# Replacements in a nanobody against a Microbulbifer HTH protein

The target is an HTH cro/C1-type domain-containing protein from Microbulbifer.

Target sequence: MTQKRNNSVLDEAVRVLGSSAELARAIVVSPAFVSQMRSGAKAIPPKLCKKIELATQRVVTRARLRPDVFGPLDDQVSIEIQQAN

Starting nanobody, numbered sequentially along the chain: QVQLVETGGGLVQAGGSLRLSCAASGRSISKFIMAWFRQAPGTEREFVALIFPRGITRYADSVKGRFVISRDNDKNMAYLQMNSLKSEDTAIYYCGASRIGLPGLIEDSKNVDYWGQGTQVTVSS

Structure prediction before any mutation:
């Protein structure tokens, strides 16, 4: 039984990085916060979407994580913004 | 702290195949993203492929469908299977390794932590 909603994209990021603990470490949040985001109890903050995108080497993009905040053009812009930082 | 040594380069006819190997020592690669880059004369070093510790991959568009990156964490090895080789694939191929969570995309070569010495691949027409 698969999780419904936006959590499936976050679950993909967990699989890419190997575990929830690895994701938490990579984006510098508690494992509990990762669990809350995966369950849907907490929204994924837009700033963390950028960190998740970078940590997964764009396997999981910010537009996939939060389509209500980012669109397809943000995938192109996010590459430029990340490299400028 | 991590040493990388590439082998398997050589001369091959267009349409042929080669398999590159990258032997790592010093530390286990089980926590590293492994990557291959290449550099032809007169060009910048370009990203070819990467592979996460658990096997998720990304490829440059120019090699997608022809090249296959793989890894064997128990043997501390990464590999690049190159099929349907073309003359534009001629280059020095470099193995690279980076830890997960670094603040940069490793397709920008400045973000790669460790490099091998490179191995020459020459594709003749």

All structures and binding outcomes here are computed predictions, with no experimental measurements behind them.

## L50I/R58L/L105Y

With L50I/R58L/L105Y present, the nanobody's predicted hold loosens relative to the starting design, our reference until a mutant improves on it. Binder Ile50 still rests against target Gln57, and Tyr105 adds a hydrogen bond to target Glu53. However, target Gln57 loses its hydrogen bonds with binder Arg58 and Gly104, along with its contact with binder Ile33. Those losses may outweigh the gain, though no single replacement can be blamed.

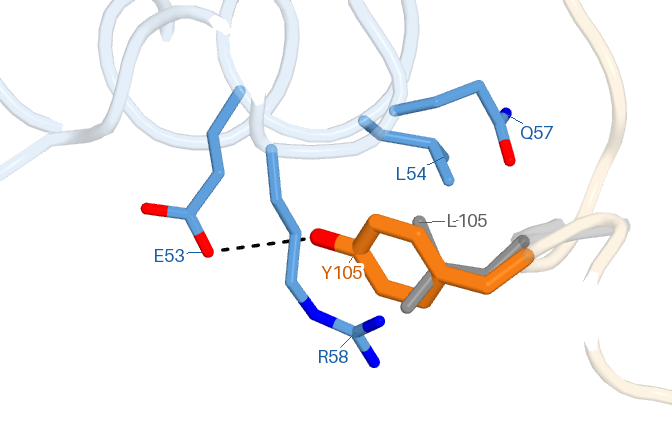
L105Y beside target Glu53, Leu54, Gln57 and Arg58, with the old side chain gray, the new one orange and target residues blue. Dashes in these pictures mark polar contacts in a single prediction; the text follows the consensus of the predictions, so the two can differ.

## L105P

When it comes to L105P, predicted binding gets worse. Leu105, in the binder's CDR3, lies against target Leu54, Gln57 and Arg58, whereas proline reaches only Leu54. Its compact ring probably covers too little of this surface, and may also constrain the loop.

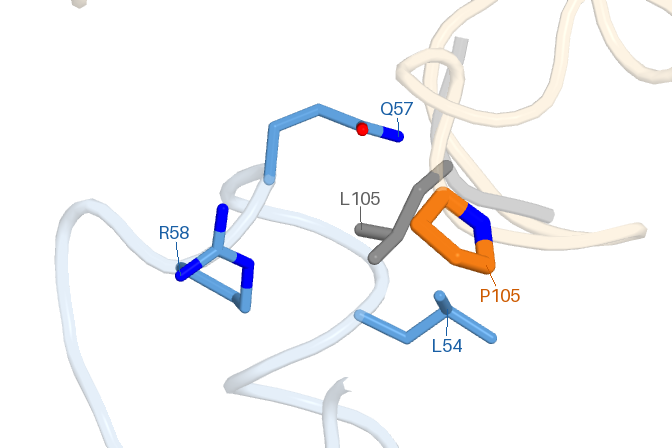
L105P beside target Leu54, Gln57 and Arg58.

## R54D/I56F/G104D

For R54D/I56F/G104D, predicted binding is far lower. In the reference, binder Arg54 touches target Gly18, Ile56 meets target Val16 and Val59, and the Gly104 backbone hydrogen-bonds to target Gln57. The mutant cannot be placed reliably, so the effects of two new carboxylates and a bulky ring remain entangled.

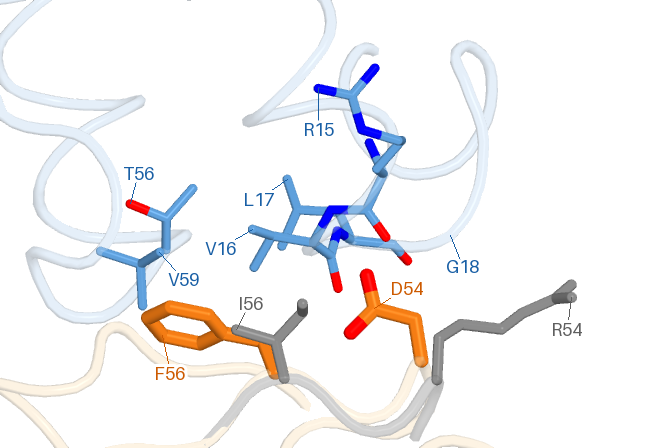
I56F and R54D laid onto the reference pose, near target Arg15, Val16, Leu17, Gly18, Thr56 and Val59.

## I56K

The predicted affinity of I56K is essentially unaltered, and the reference stays. At this CDR2 position, lysine keeps the contact with target Val59 but gives up Val16. Its aliphatic stem may partly stand in for isoleucine.

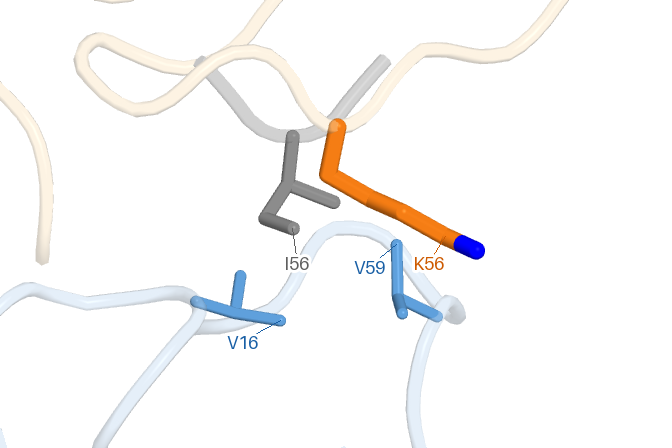
I56K beside target Val16 and Val59.

## L50T

Computed against the reference, L50T comes out negative for binding. Leu50 in CDR2 leans on target Gln57, while the shorter threonine finds no lasting partner. Binder Arg99 gains a salt bridge to target Glu22, but several packing contacts go, including binder Leu105 against target Leu54. Leucine's reach seems to help seat the surrounding interface.

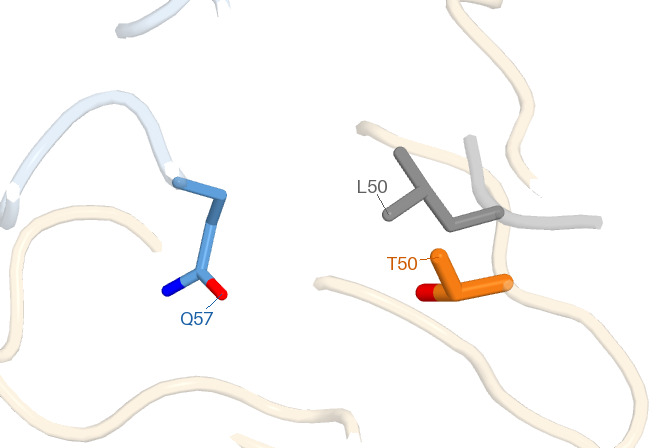
L50T beside target Gln57.

## F52K

With F52K in place, the binder's hold is expected to loosen sharply. Phe52 in CDR2 spans target Val16, Leu17, Thr56 and Gln57, and with lysine no dependable complex emerges. A flexible, charged chain is probably a poor substitute for a flat ring on this largely nonpolar patch.

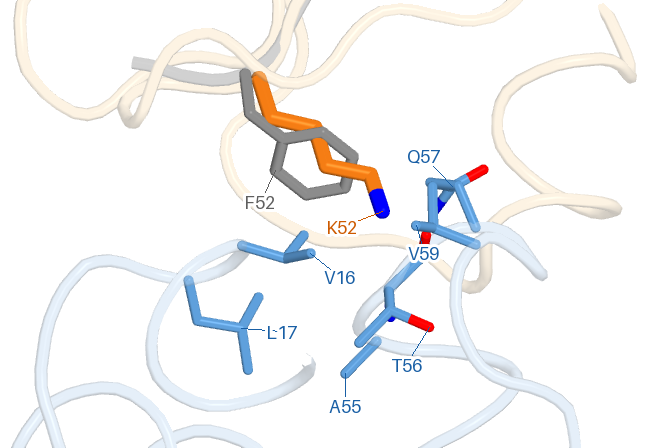
F52K laid onto the reference pose, near target Val16, Leu17, Thr56 and Gln57.

## I56T

Turning to I56T, predicted binding gets better, and this mutant becomes the reference. Threonine keeps isoleucine's contacts with target Val16 and Val59, while binder Ile100 picks up target Leu17. A smaller, more polar branched residue may suit this spot, although the unchanged local contacts do not explain the gain.

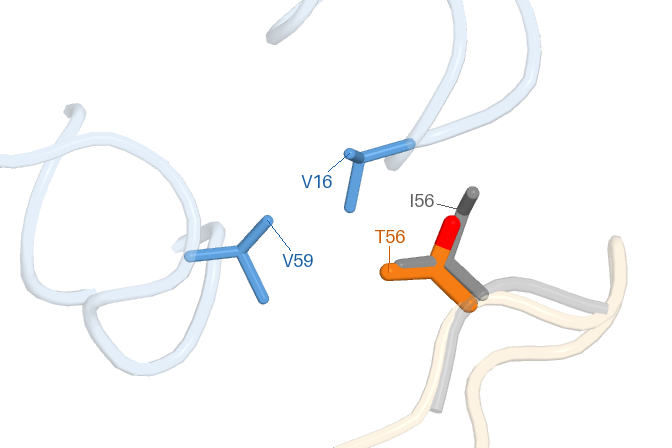
I56T beside target Val16 and Val59.

## R54E/I100N/L102M

For R54E/I100N/L102M, modelled binding is much lower. In the reference, binder Arg54 and Ile100 contact target Gly18 and Leu17 respectively, and Leu102 grazes target Leu54. The mutant has no trustworthy bound arrangement. Reversing a charge or putting an amide against leucine could each hurt, but neither is tested alone.

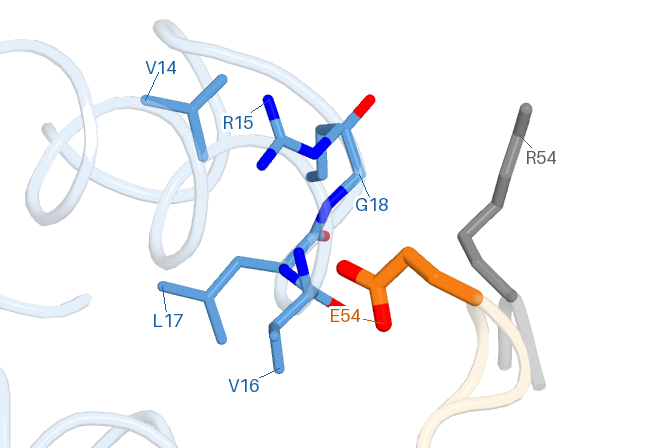
R54E laid onto the reference pose, near target Val14 through Gly18.

## I33F/T56V/R58K

The predicted affinity of I33F/T56V/R58K is severely compromised. Yet Phe33 in CDR1 still touches target Gln57, binder Val56 still meets target Val16 and Val59, and binder Lys58 preserves the hydrogen bond to the target Gln57 backbone. The contacts do not account for so large a drop.

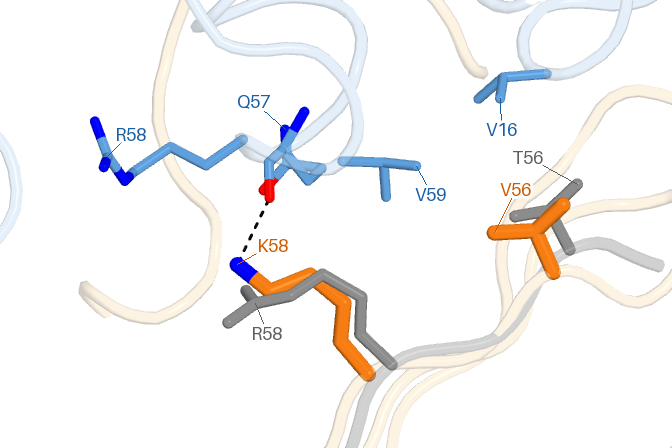
R58K and T56V beside target Val16, Gln57, Arg58 and Val59.

## F52T/L105Y/I106L

Computed against the reference, F52T/L105Y/I106L is strongly negative for binding. All three original binder residues contact target Gln57, with Ile106 also making a backbone hydrogen bond, and the mutant finds no convincing placement. Given F52K, loss of the ring is a plausible cause, though the CDR3 replacements may contribute.

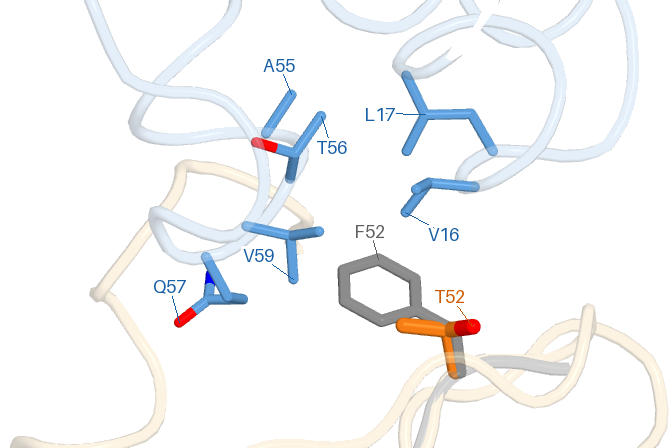
F52T laid onto the reference pose, near target Val16, Leu17, Thr56 and Gln57.

## F52R

Once F52R is present, the predicted hold weakens greatly. Phenylalanine's packing across target Val16, Leu17, Thr56 and Gln57 gives way to an uncertain pose. Arginine offers both size and a planar group, so these apparently are not enough when the side chain is charged.

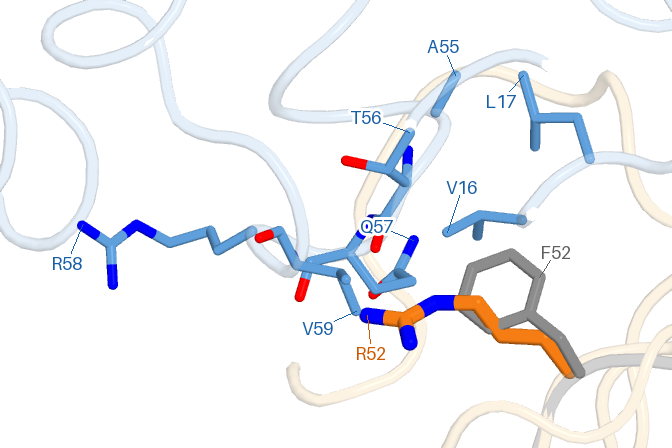
F52R laid onto the reference pose, near target Val16, Leu17, Thr56 and Gln57.

## L102I

As for L102I, computed binding improves, and it joins I56T in the reference. Leu102 in CDR3 only brushes target Leu54, while isoleucine also lightly touches Ala55 and Gln57. Binder Phe52 and Ile100 both leave target Leu17, and Ile100 meets target Glu22. Branching closer to the backbone may help by subtly reseating the loop.

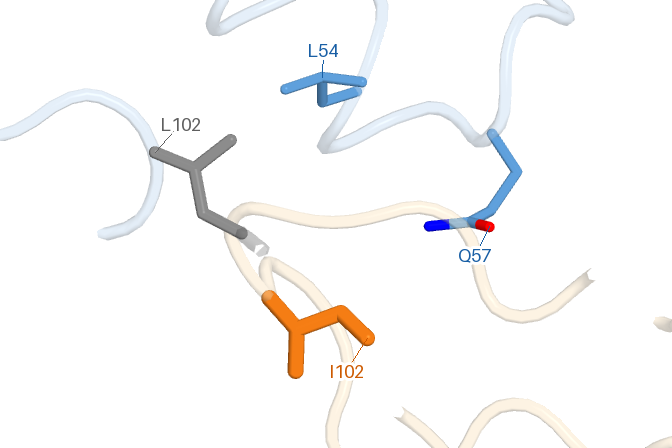
L102I beside target Leu54 and Gln57.

## F52Y

For F52Y, expected binding is far lower. Binder Phe52 sits against target Val16, Thr56 and Gln57, and adding just a hydroxyl leaves the complex without a reliable model. The site probably lacks either room or a hydrogen-bond partner for that oxygen, so aromaticity alone does not seem sufficient.

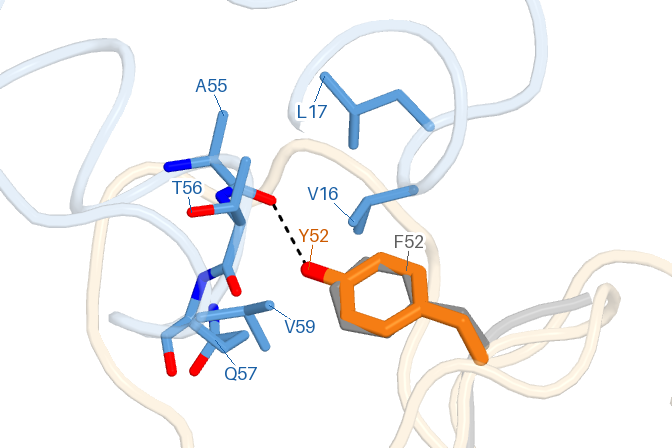
F52Y beside target Val16, Leu17, Thr56 and Gln57.

## R54H

The modelled affinity of R54H is reduced. Arg54 in CDR2 both touches target Gly18 and hydrogen-bonds to its backbone; histidine keeps the contact but loses the bond, perhaps for lack of reach. Binder Ile100 also leaves target Glu22, while Phe52 regains target Leu17.

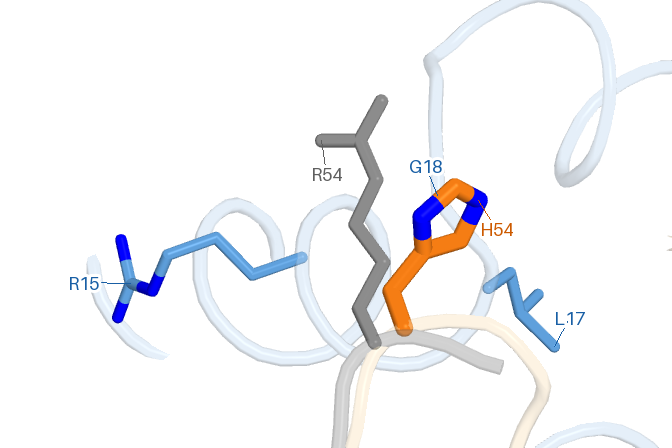
R54H beside target Arg15, Leu17 and Gly18.

## L50Y

Compared with the reference, L50Y is computed to be very unfavorable for binding. Tyrosine keeps leucine's contact with target Gln57 and even adds a hydrogen bond to its backbone. Meanwhile binder Arg58 loses target Val59, and Ile100 shifts from target Glu22 to Leu17. The larger ring may displace its neighbors at a cost the new bond cannot repay.

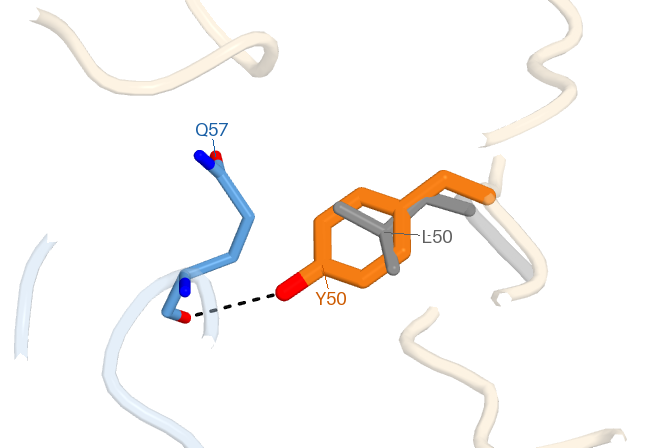
L50Y beside target Gln57.

## R58L/P103V/G104K

With R58L/P103V/G104K present, the predicted hold tightens, and all three replacements enter the reference. Binder Leu58 trades a hydrogen bond to target Gln57 for packing against it, and keeps target Val59. Where Pro103 only skimmed target Leu54, valine settles against both Lys51 and Leu54. Binder Lys104 retains the backbone hydrogen bond to target Gln57. Broader nonpolar contact may explain the gain, but the credit belongs to the set, especially as R58L also appears in an earlier, poorer mutant.

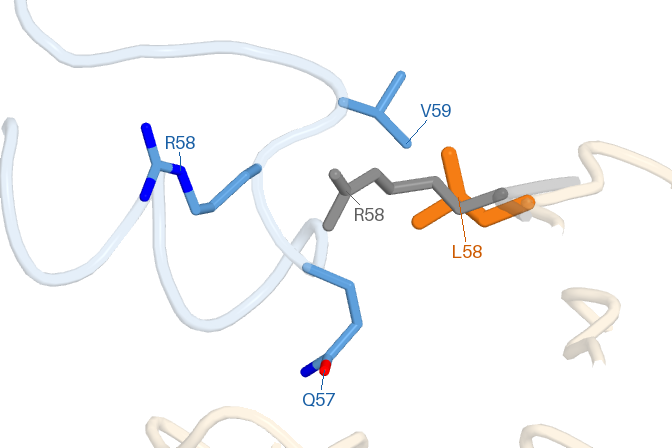
R58L beside target Gln57, Arg58 and Val59.

## I100T/I102L/L105F

When it comes to I100T/I102L/L105F, predicted binding worsens. Binder Ile100, back against target Leu17 in this reference, becomes a threonine whose backbone instead hydrogen-bonds to target Arg25. Binder Leu102 keeps the same light contacts, and Phe105 extends its packing to target Glu53. Undoing the favorable L102I and losing a nonpolar contact are both plausible costs.

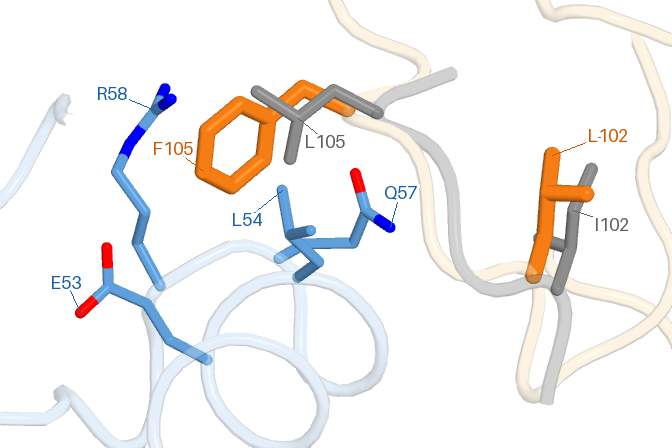
L105F and I102L beside target Glu53, Leu54, Gln57 and Arg58.

## R54S/V103L/L105I

For R54S/V103L/L105I, predicted binding is about steady, so the reference is kept. Binder Ser54 hydrogen-bonds to the target backbone at Val16 in place of Gly18. Leu103 adds target Ala55, and Ile105 keeps leucine's partners. Each role seems preserved, though gains and losses could also be cancelling.

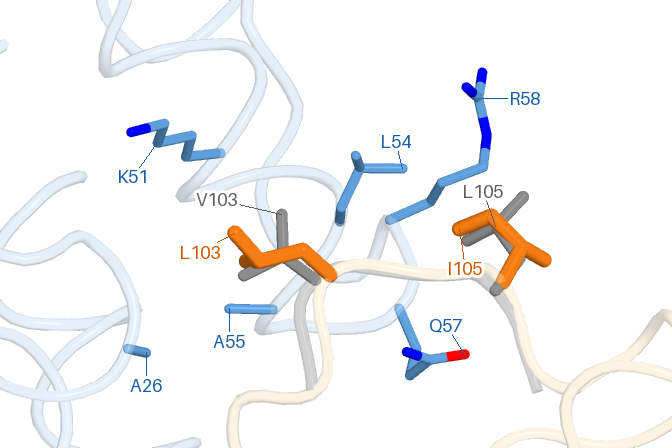
L105I and V103L beside target Lys51, Leu54, Ala55, Gln57 and Arg58.

## I56T/R58L/L102I/P103V/G104K and what the target wants

The best design carries I56T/R58L/L102I/P103V/G104K and is predicted to bind far better than the start, with a confidently modelled interface.

Final sequence: QVQLVETGGGLVQAGGSLRLSCAASGRSISKFIMAWFRQAPGTEREFVALIFPRGTTLYADSVKGRFVISRDNDKNMAYLQMNSLKSEDTAIYYCGASRIGIVKLIEDSKNVDYWGQGTQVTVSS

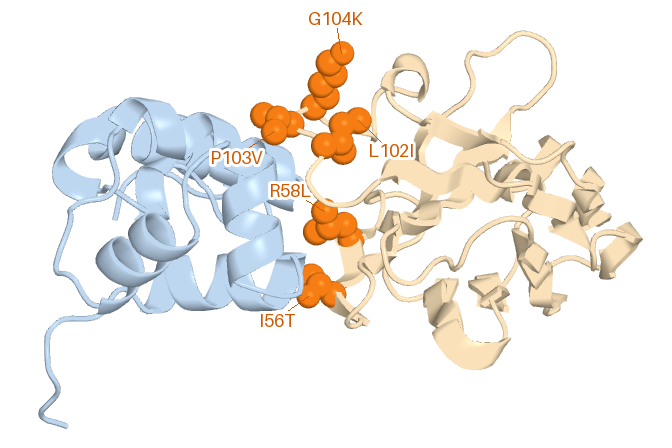
The whole final complex, with the target pale blue, the binder pale orange and side chains that differ from the start as orange spheres.

The predictions favor a binder that surrounds target Gln57. Binder Leu50, Phe52, Leu58, Leu105 and Ile106 pack around it, while the backbones of Lys104 and Ile106 supply hydrogen bonds. Position 52 appears to need phenylalanine, and position 50 does best with leucine, since both a smaller and a larger residue fare worse.

Around that core, the models favor threonine at binder position 56, against target Val16 and Val59, and a side chain at binder position 54 that can hydrogen-bond to the target backbone. In CDR3 they favor aliphatic residues: Ile100 on target Leu17, and Ile102, Val103 and Leu105 around target Leu54. Binder Lys31 and Arg99 form salt bridges with target Glu22, though no mutant tests their worth.

The predictions argue against charge or a hydroxyl at binder position 52, proline at 105 and, less certainly, acidic residues at 54, which appear only alongside other replacements. They also discourage accepting a new hydrogen bond at the expense of established packing.